Engineer: The target is the proteinase inhibitor I42 chagasin domain-containing protein from Thermoanaerobaculum.

Target sequence: MSRKGTLACAFIALLVLGGCGGKKEKSGKTVKLPCSVTWTKTDIVVKPGQKLSLTVRGELRGGQWLFGPEGTAEHPEWARYSLVPEWPHLAVIGKVGEDGDPFLVGKEFSGTTVRGGELYLGINDLDAENNDGSFEVTVVLQ

Starting minibinder: MIEKLKLSEKTRAVAIEYLDIATGKKKASKPFKRTASDGERFAYLRDLFIENGIKLSPSKMYKIFQVVKAA

Here is the predicted structure of the unmutated complex.
């Protein structure tokens, strides 16, 4: 009569349920955005329904002043020289298609496009030729 | 070419009026310098549309301006 059933073995199931997240393998494309033109054609084509993500670095020189990609609202009298007076002057802007309506970018933008076409990036300034510098824009399409 | 744009008759008439002012065929009723910057010229055209009760999207306005600037 012998009763020894000691469980000394524990199965350690290391459950590595690595969810391969749905990471896209698209690396961002970097576009140089001259501050001296209102609209720049990027040669990047956006399909309807794609998610467009933009991240902007750099500075715009206007005369003796430096501005970020958000532009400025501190000079209301400059709004009459903006393409879109309701947005900060000198802000980074975008559109999809040559005839697309502008959208505000600033320092970063993320949105799903309803129309397809070529991506344009721009500056909210109709007198852009007096500006100097360039922004660096990272473009990601999903 | 302004005639290739799809514009209402009223919108087209205002754009032509601006073009006549900008080319010296018509006297401006408000100050207009022929050497004015693009921003000042655009603002003049935009004000002209506003005075005539015409609302245009920013893209349509910009397209009209580029056409009349090149004429």

Analyst: Every structure and effect on binding here is a model's prediction, not a measurement.

Engineer: What does the binder swap F42→M do?

Analyst: It is predicted to impair binding. Both side chains reach from helix 2 to target L126, but flexible methionine may cover that leucine less well than a rigid ring.

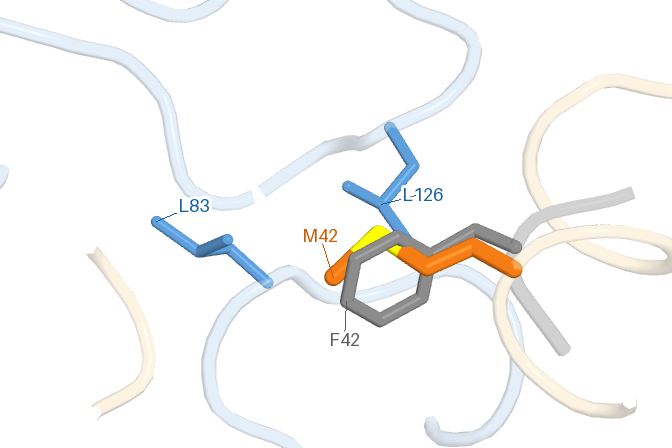
F42→M near target L83 and L126, with the old side chain gray, the new one orange and target residues blue. Here and below, any dashes link polar atoms that lie close in one sampled model; the text counts only contacts that most of the models share.

Engineer: And G39→Y, in the same helix?

Analyst: That is expected to be a much weaker binder. The backbone of G39 hydrogen-bonds to target D127, whereas the variant cannot be placed reliably. Such a close approach probably leaves no room for a ring.

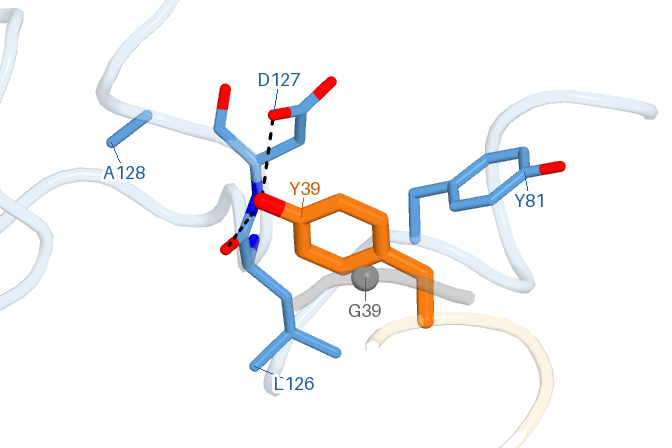
G39→Y near target Y81, L126, D127 and A128.

Engineer: How about Y62→K, in helix 3?

Analyst: It underperforms badly in silico. Tyrosine rests against target T38, W39, L83 and L126, and with lysine no convincing binding mode emerges. A charged chain seems a poor match for this largely hydrophobic patch.

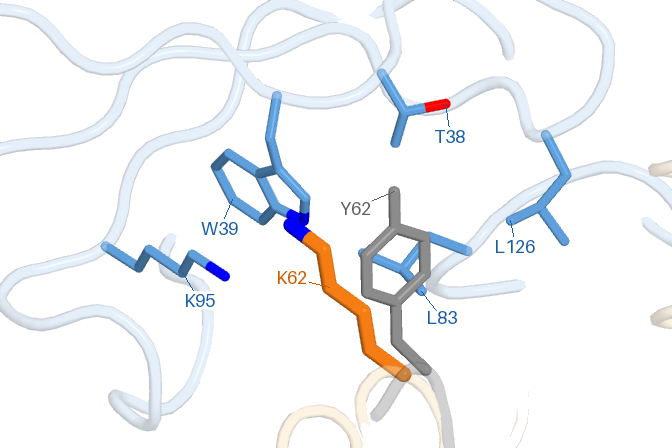
Y62→K overlaid on the parent's pose, with target T38, W39, L83 and L126.

Engineer: What about R46→L/S59→G?

Analyst: The pair is predicted to be strongly deleterious. In the parent, R46 in helix 2 hydrogen-bonds to the target backbone at R80 and S82, and S59 in helix 3 does so at G100. Neither replacement has a side chain that can do this, but the variant's placement is uncertain and neither swap can be blamed alone.

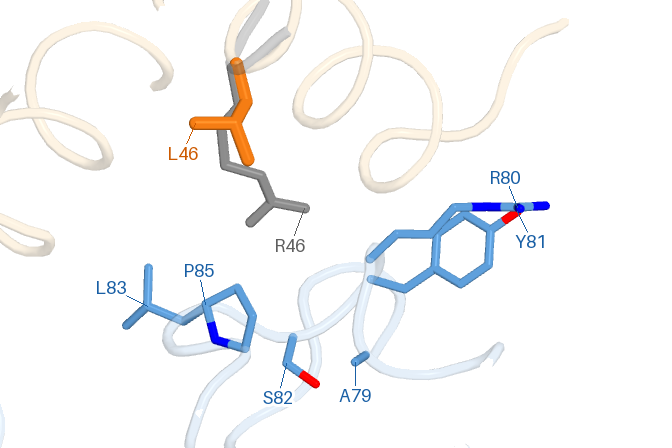
R46→L overlaid on the parent's pose, with target R80, S82 and P85.

Engineer: And D38→E/F42→M/P58→K?

Analyst: Binding is predicted to be greatly impaired, with no dependable pose. Binder D38 bonds through its backbone to target D127 and lies near target E129, a like-charge pairing that glutamate would preserve. Binder P58 nestles against target V84 and P102, a nonpolar spot that may not suit lysine. F42→M already underperforms alone, so the causes are entangled.

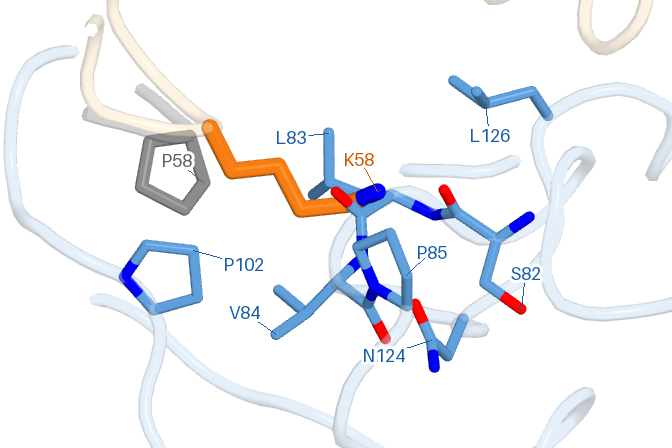
P58→K overlaid on the parent's pose, with target L83, V84 and P102.

Engineer: What does K60→L do in helix 3?

Analyst: It is predicted to improve binding, and this design becomes the parent. Neither residue touches the target consistently, so the effect is presumably indirect. Binder A43 now meets target R80, and binder S59 trades its bond to target G100 for one to D101.

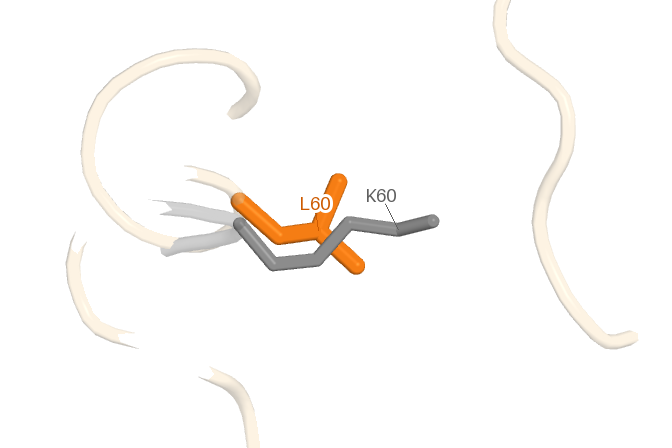
K60→L, with no target residue close enough to draw.

Engineer: How does Y62→K fare on this parent?

Analyst: It underperforms in silico. Lysine keeps none of tyrosine's contacts, and the binder adopts a different pose, suggesting that the ring helps anchor it.

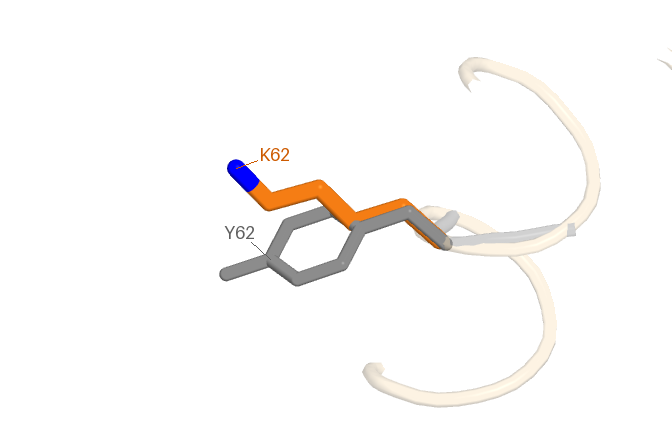
Y62→K, with the old binder overlaid on the new pose.

Engineer: And S37→K/A43→D/Y62→S?

Analyst: A far weaker binder is expected, with no trustworthy placement. The swaps remove the loop serine that hydrogen-bonds to target D127, put a charge where alanine meets target R80, and delete the ring at binder position 62. Losing the ring is a plausible cause, though this trial does not isolate it.

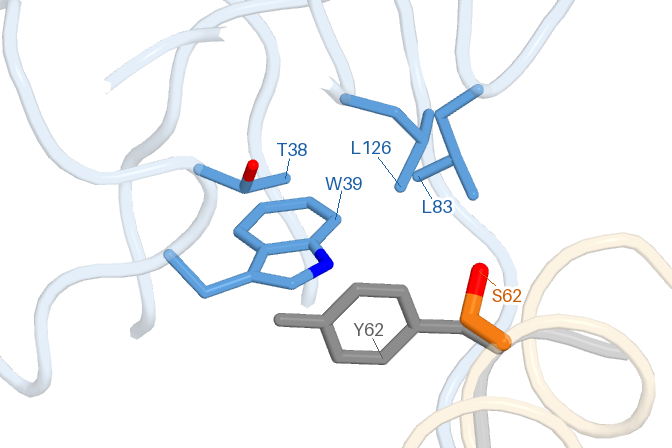
Y62→S overlaid on the parent's pose, with target T38, W39, L83 and L126.

Engineer: What happens with I16→E/S59→T?

Analyst: It outperforms the parent in silico, and both swaps are kept. Position 16, in helix 1, has no stable target contact either way. T59 leans on target D99 and bonds to the G100 backbone instead of D101, while binder P58 gains target L83. Threonine's extra methyl may add packing while preserving a hydroxyl, though E16 could also contribute.

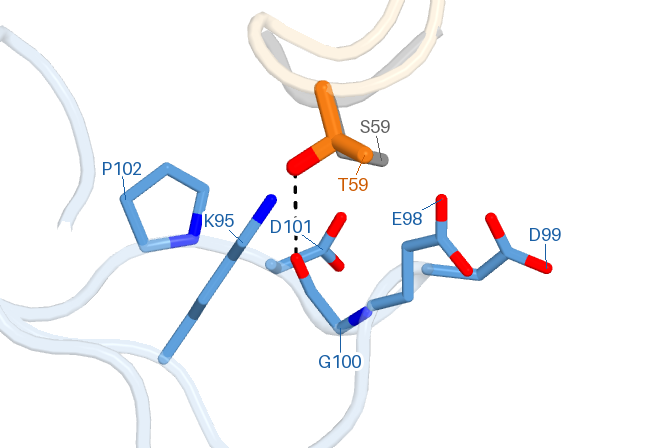
S59→T near target D99, G100 and D101.

Engineer: And D47→E/T59→Y?

Analyst: That is predicted to be deleterious. Either acid at position 47, in helix 2, forms a salt bridge with target R80. Y59 still touches target D99 but loses the G100 bond, perhaps because its hydroxyl reaches too far. Binder E40 gains bonds to target R80 and Y81, yet binder P58, Y62 and F65 lose target L83, T38 and L126, respectively.

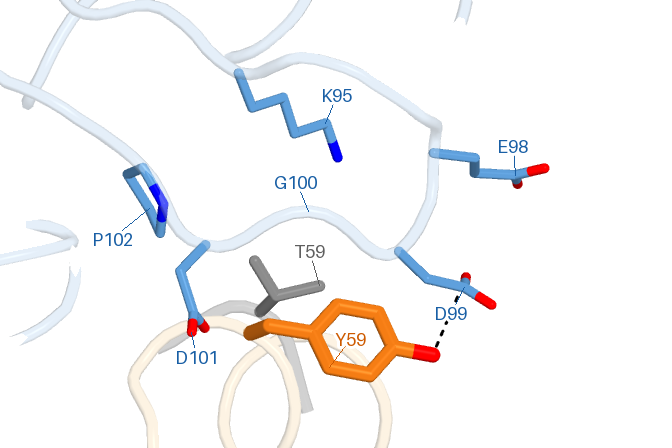
T59→Y near target D99, G100 and D101.

Engineer: How about F65→W, in helix 3?

Analyst: It is predicted to impair binding severely. Phenylalanine contacts target L126, while tryptophan finds no lasting partner, and binder F42 loses its contact with target L83. The larger ring probably does not fit.

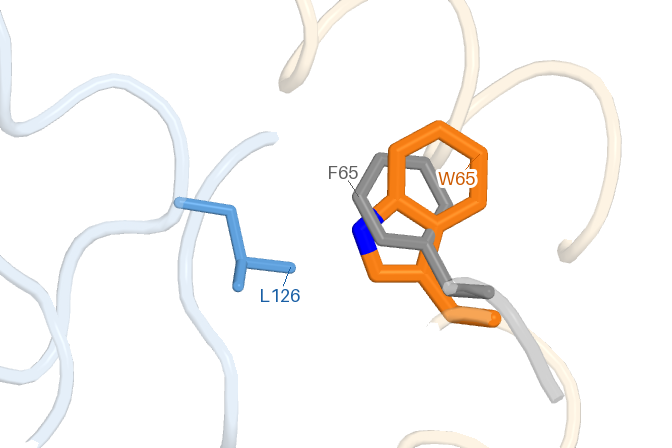
F65→W near target L126.

Engineer: What about E40→V, in helix 2?

Analyst: This is expected to be a stronger binder and becomes the parent. Both residues lie against target Y81, whose ring may prefer a nonpolar neighbor. The gain comes even though binder F42 loses target L83 and binder F65 loses target L126.

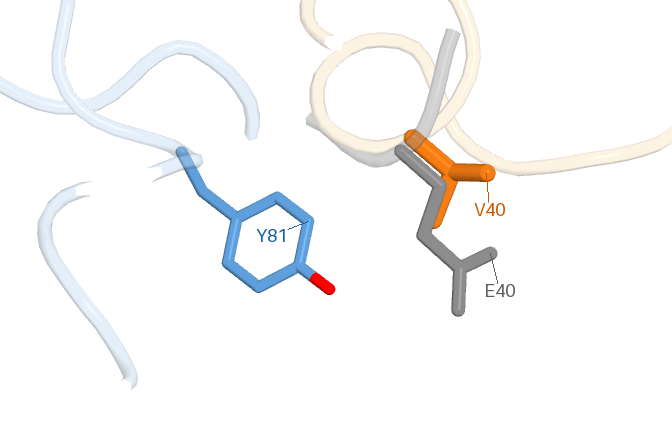
E40→V near target Y81.

Engineer: And I2→L/M61→L?

Analyst: The pair underperforms in silico. Neither position 2, in a loop, nor 61, in helix 3, engages the target steadily before or after. Binder F42 regains target L83, so the contacts do not explain the decline.

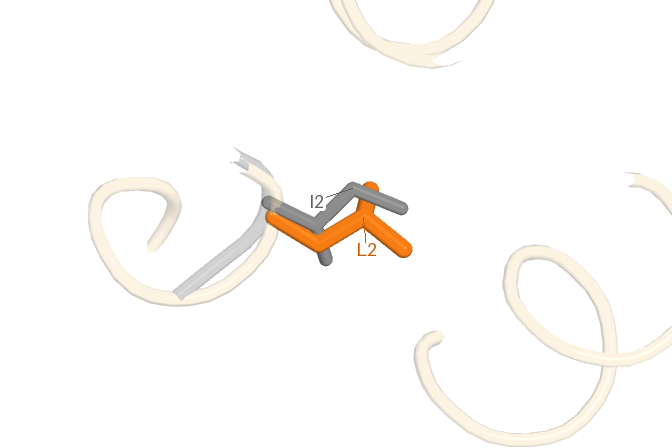
I2→L, with no target residue close enough to draw.

Engineer: What does I2→L/D20→L/I54→V do?

Analyst: It is predicted to impair binding. These loop and helix 1 positions lack persistent target contacts in both designs, leaving no evident reason.

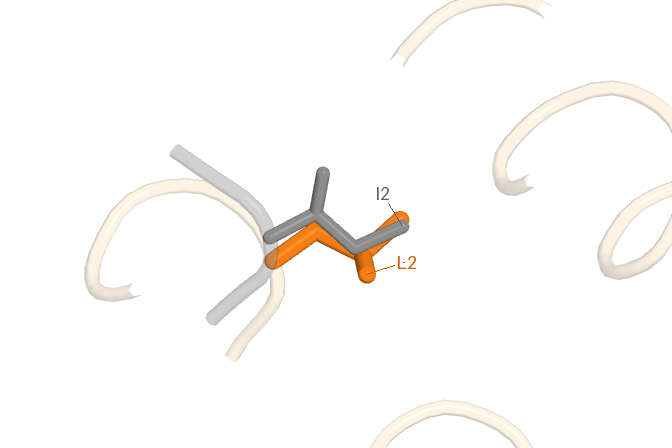
I2→L, with no target residue in drawing range.

Engineer: How about F42→Y?

Analyst: A much weaker binder is expected. The ring still meets target L126, but binder R46 loses its bond to the target S82 backbone and its contact with P85. The added hydroxyl may crowd a nonpolar site and disturb the neighboring arginine.

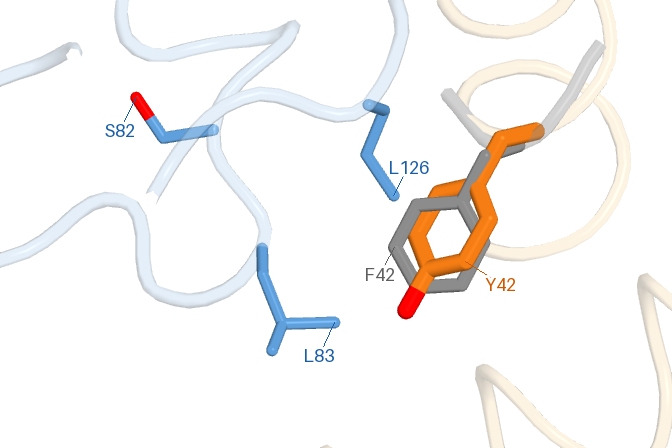
F42→Y near target S82, L83 and L126.

Engineer: And E9→P?

Analyst: It is predicted to be highly deleterious. Neither residue holds a target contact. Proline may disturb helix 1, though the contacts offer no explanation.

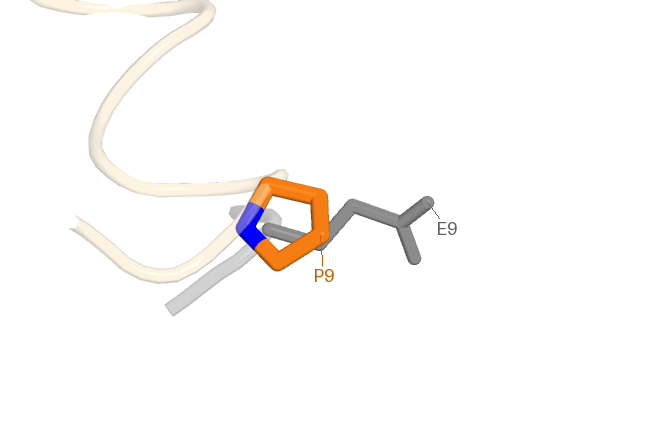
E9→P, with no target residue close enough to draw.

Engineer: What about S8→D/M61→L/V67→I?

Analyst: Together they are predicted to be beneficial, and all are carried forward. Position 8, in a loop, and 61 and 67, in helix 3, have no regular target partners before or after. However, binder F42, A43 and F65 gain target L83, Y81 and L126, respectively. The helices may settle more favorably, but no single swap can take the credit.

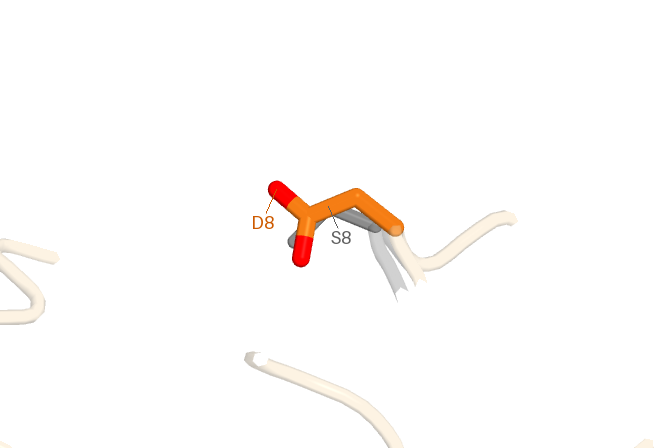
S8→D, with the old binder overlaid on the new pose.

Engineer: And D38→S/F42→I?

Analyst: It underperforms by a wide margin in silico. S38 replaces the like-charge pairing with a hydrogen bond to target E129, but loses the backbone bond to D127. I42 keeps target L126 and loses L83, while binder F65 loses target L126. These losses appear to outweigh any charge relief.

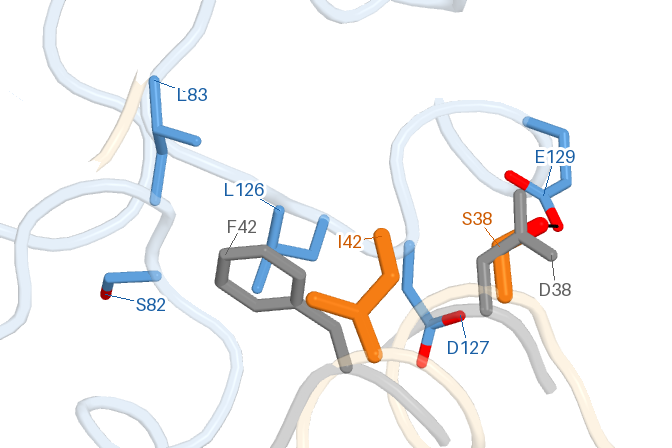
D38→S/F42→I near target L83, L126, D127 and E129.

Engineer: Which design is best overall?

Analyst: The one carrying S8→D/I16→E/E40→V/S59→T/K60→L/M61→L/V67→I, which is expected to be a far stronger binder than the start.

Its sequence: MIEKLKLDEKTRAVAEEYLDIATGKKKASKPFKRTASDGVRFAYLRDLFIENGIKLSPTLLYKIFQIVKAA

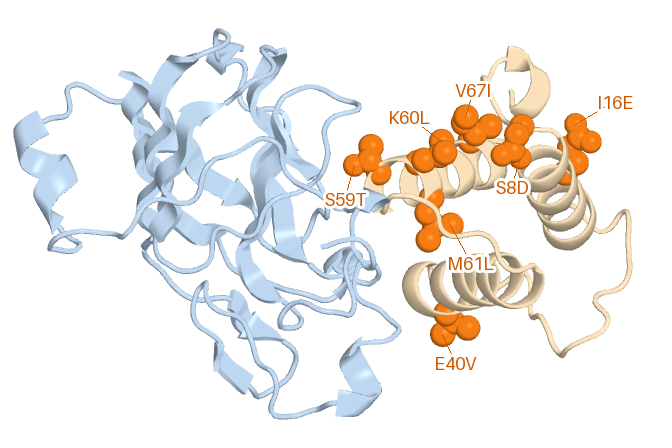
The final complex, with the target pale blue, the binder pale orange and side chains that differ from the start as orange spheres.

Engineer: What does this target want from a binder?

Analyst: The predictions favor aromatic rings around target L83 and L126: phenylalanine at binder positions 42 and 65, and tyrosine at 62, which also reaches target T38 and W39. Compact nonpolar residues flank them, with binder V40 and A43 against target Y81, and binder P58 against target L83, V84 and P102.

The favored design also keeps its polar links. Binder S37 and the backbone of D38 and G39 hold target D127. Binder R46 bonds to the target backbone at R80 and S82, and a small hydroxyl residue, binder T59, does so at G100. Binder D47 and K63 pair with target R80 and D99.

The predictions argue against bulk at binder position 39, lysine at 62, tryptophan at 65, proline at 9 and every tested replacement of F42. Positions without direct contacts also deserve attention, since leucine at 60 is favored on its own.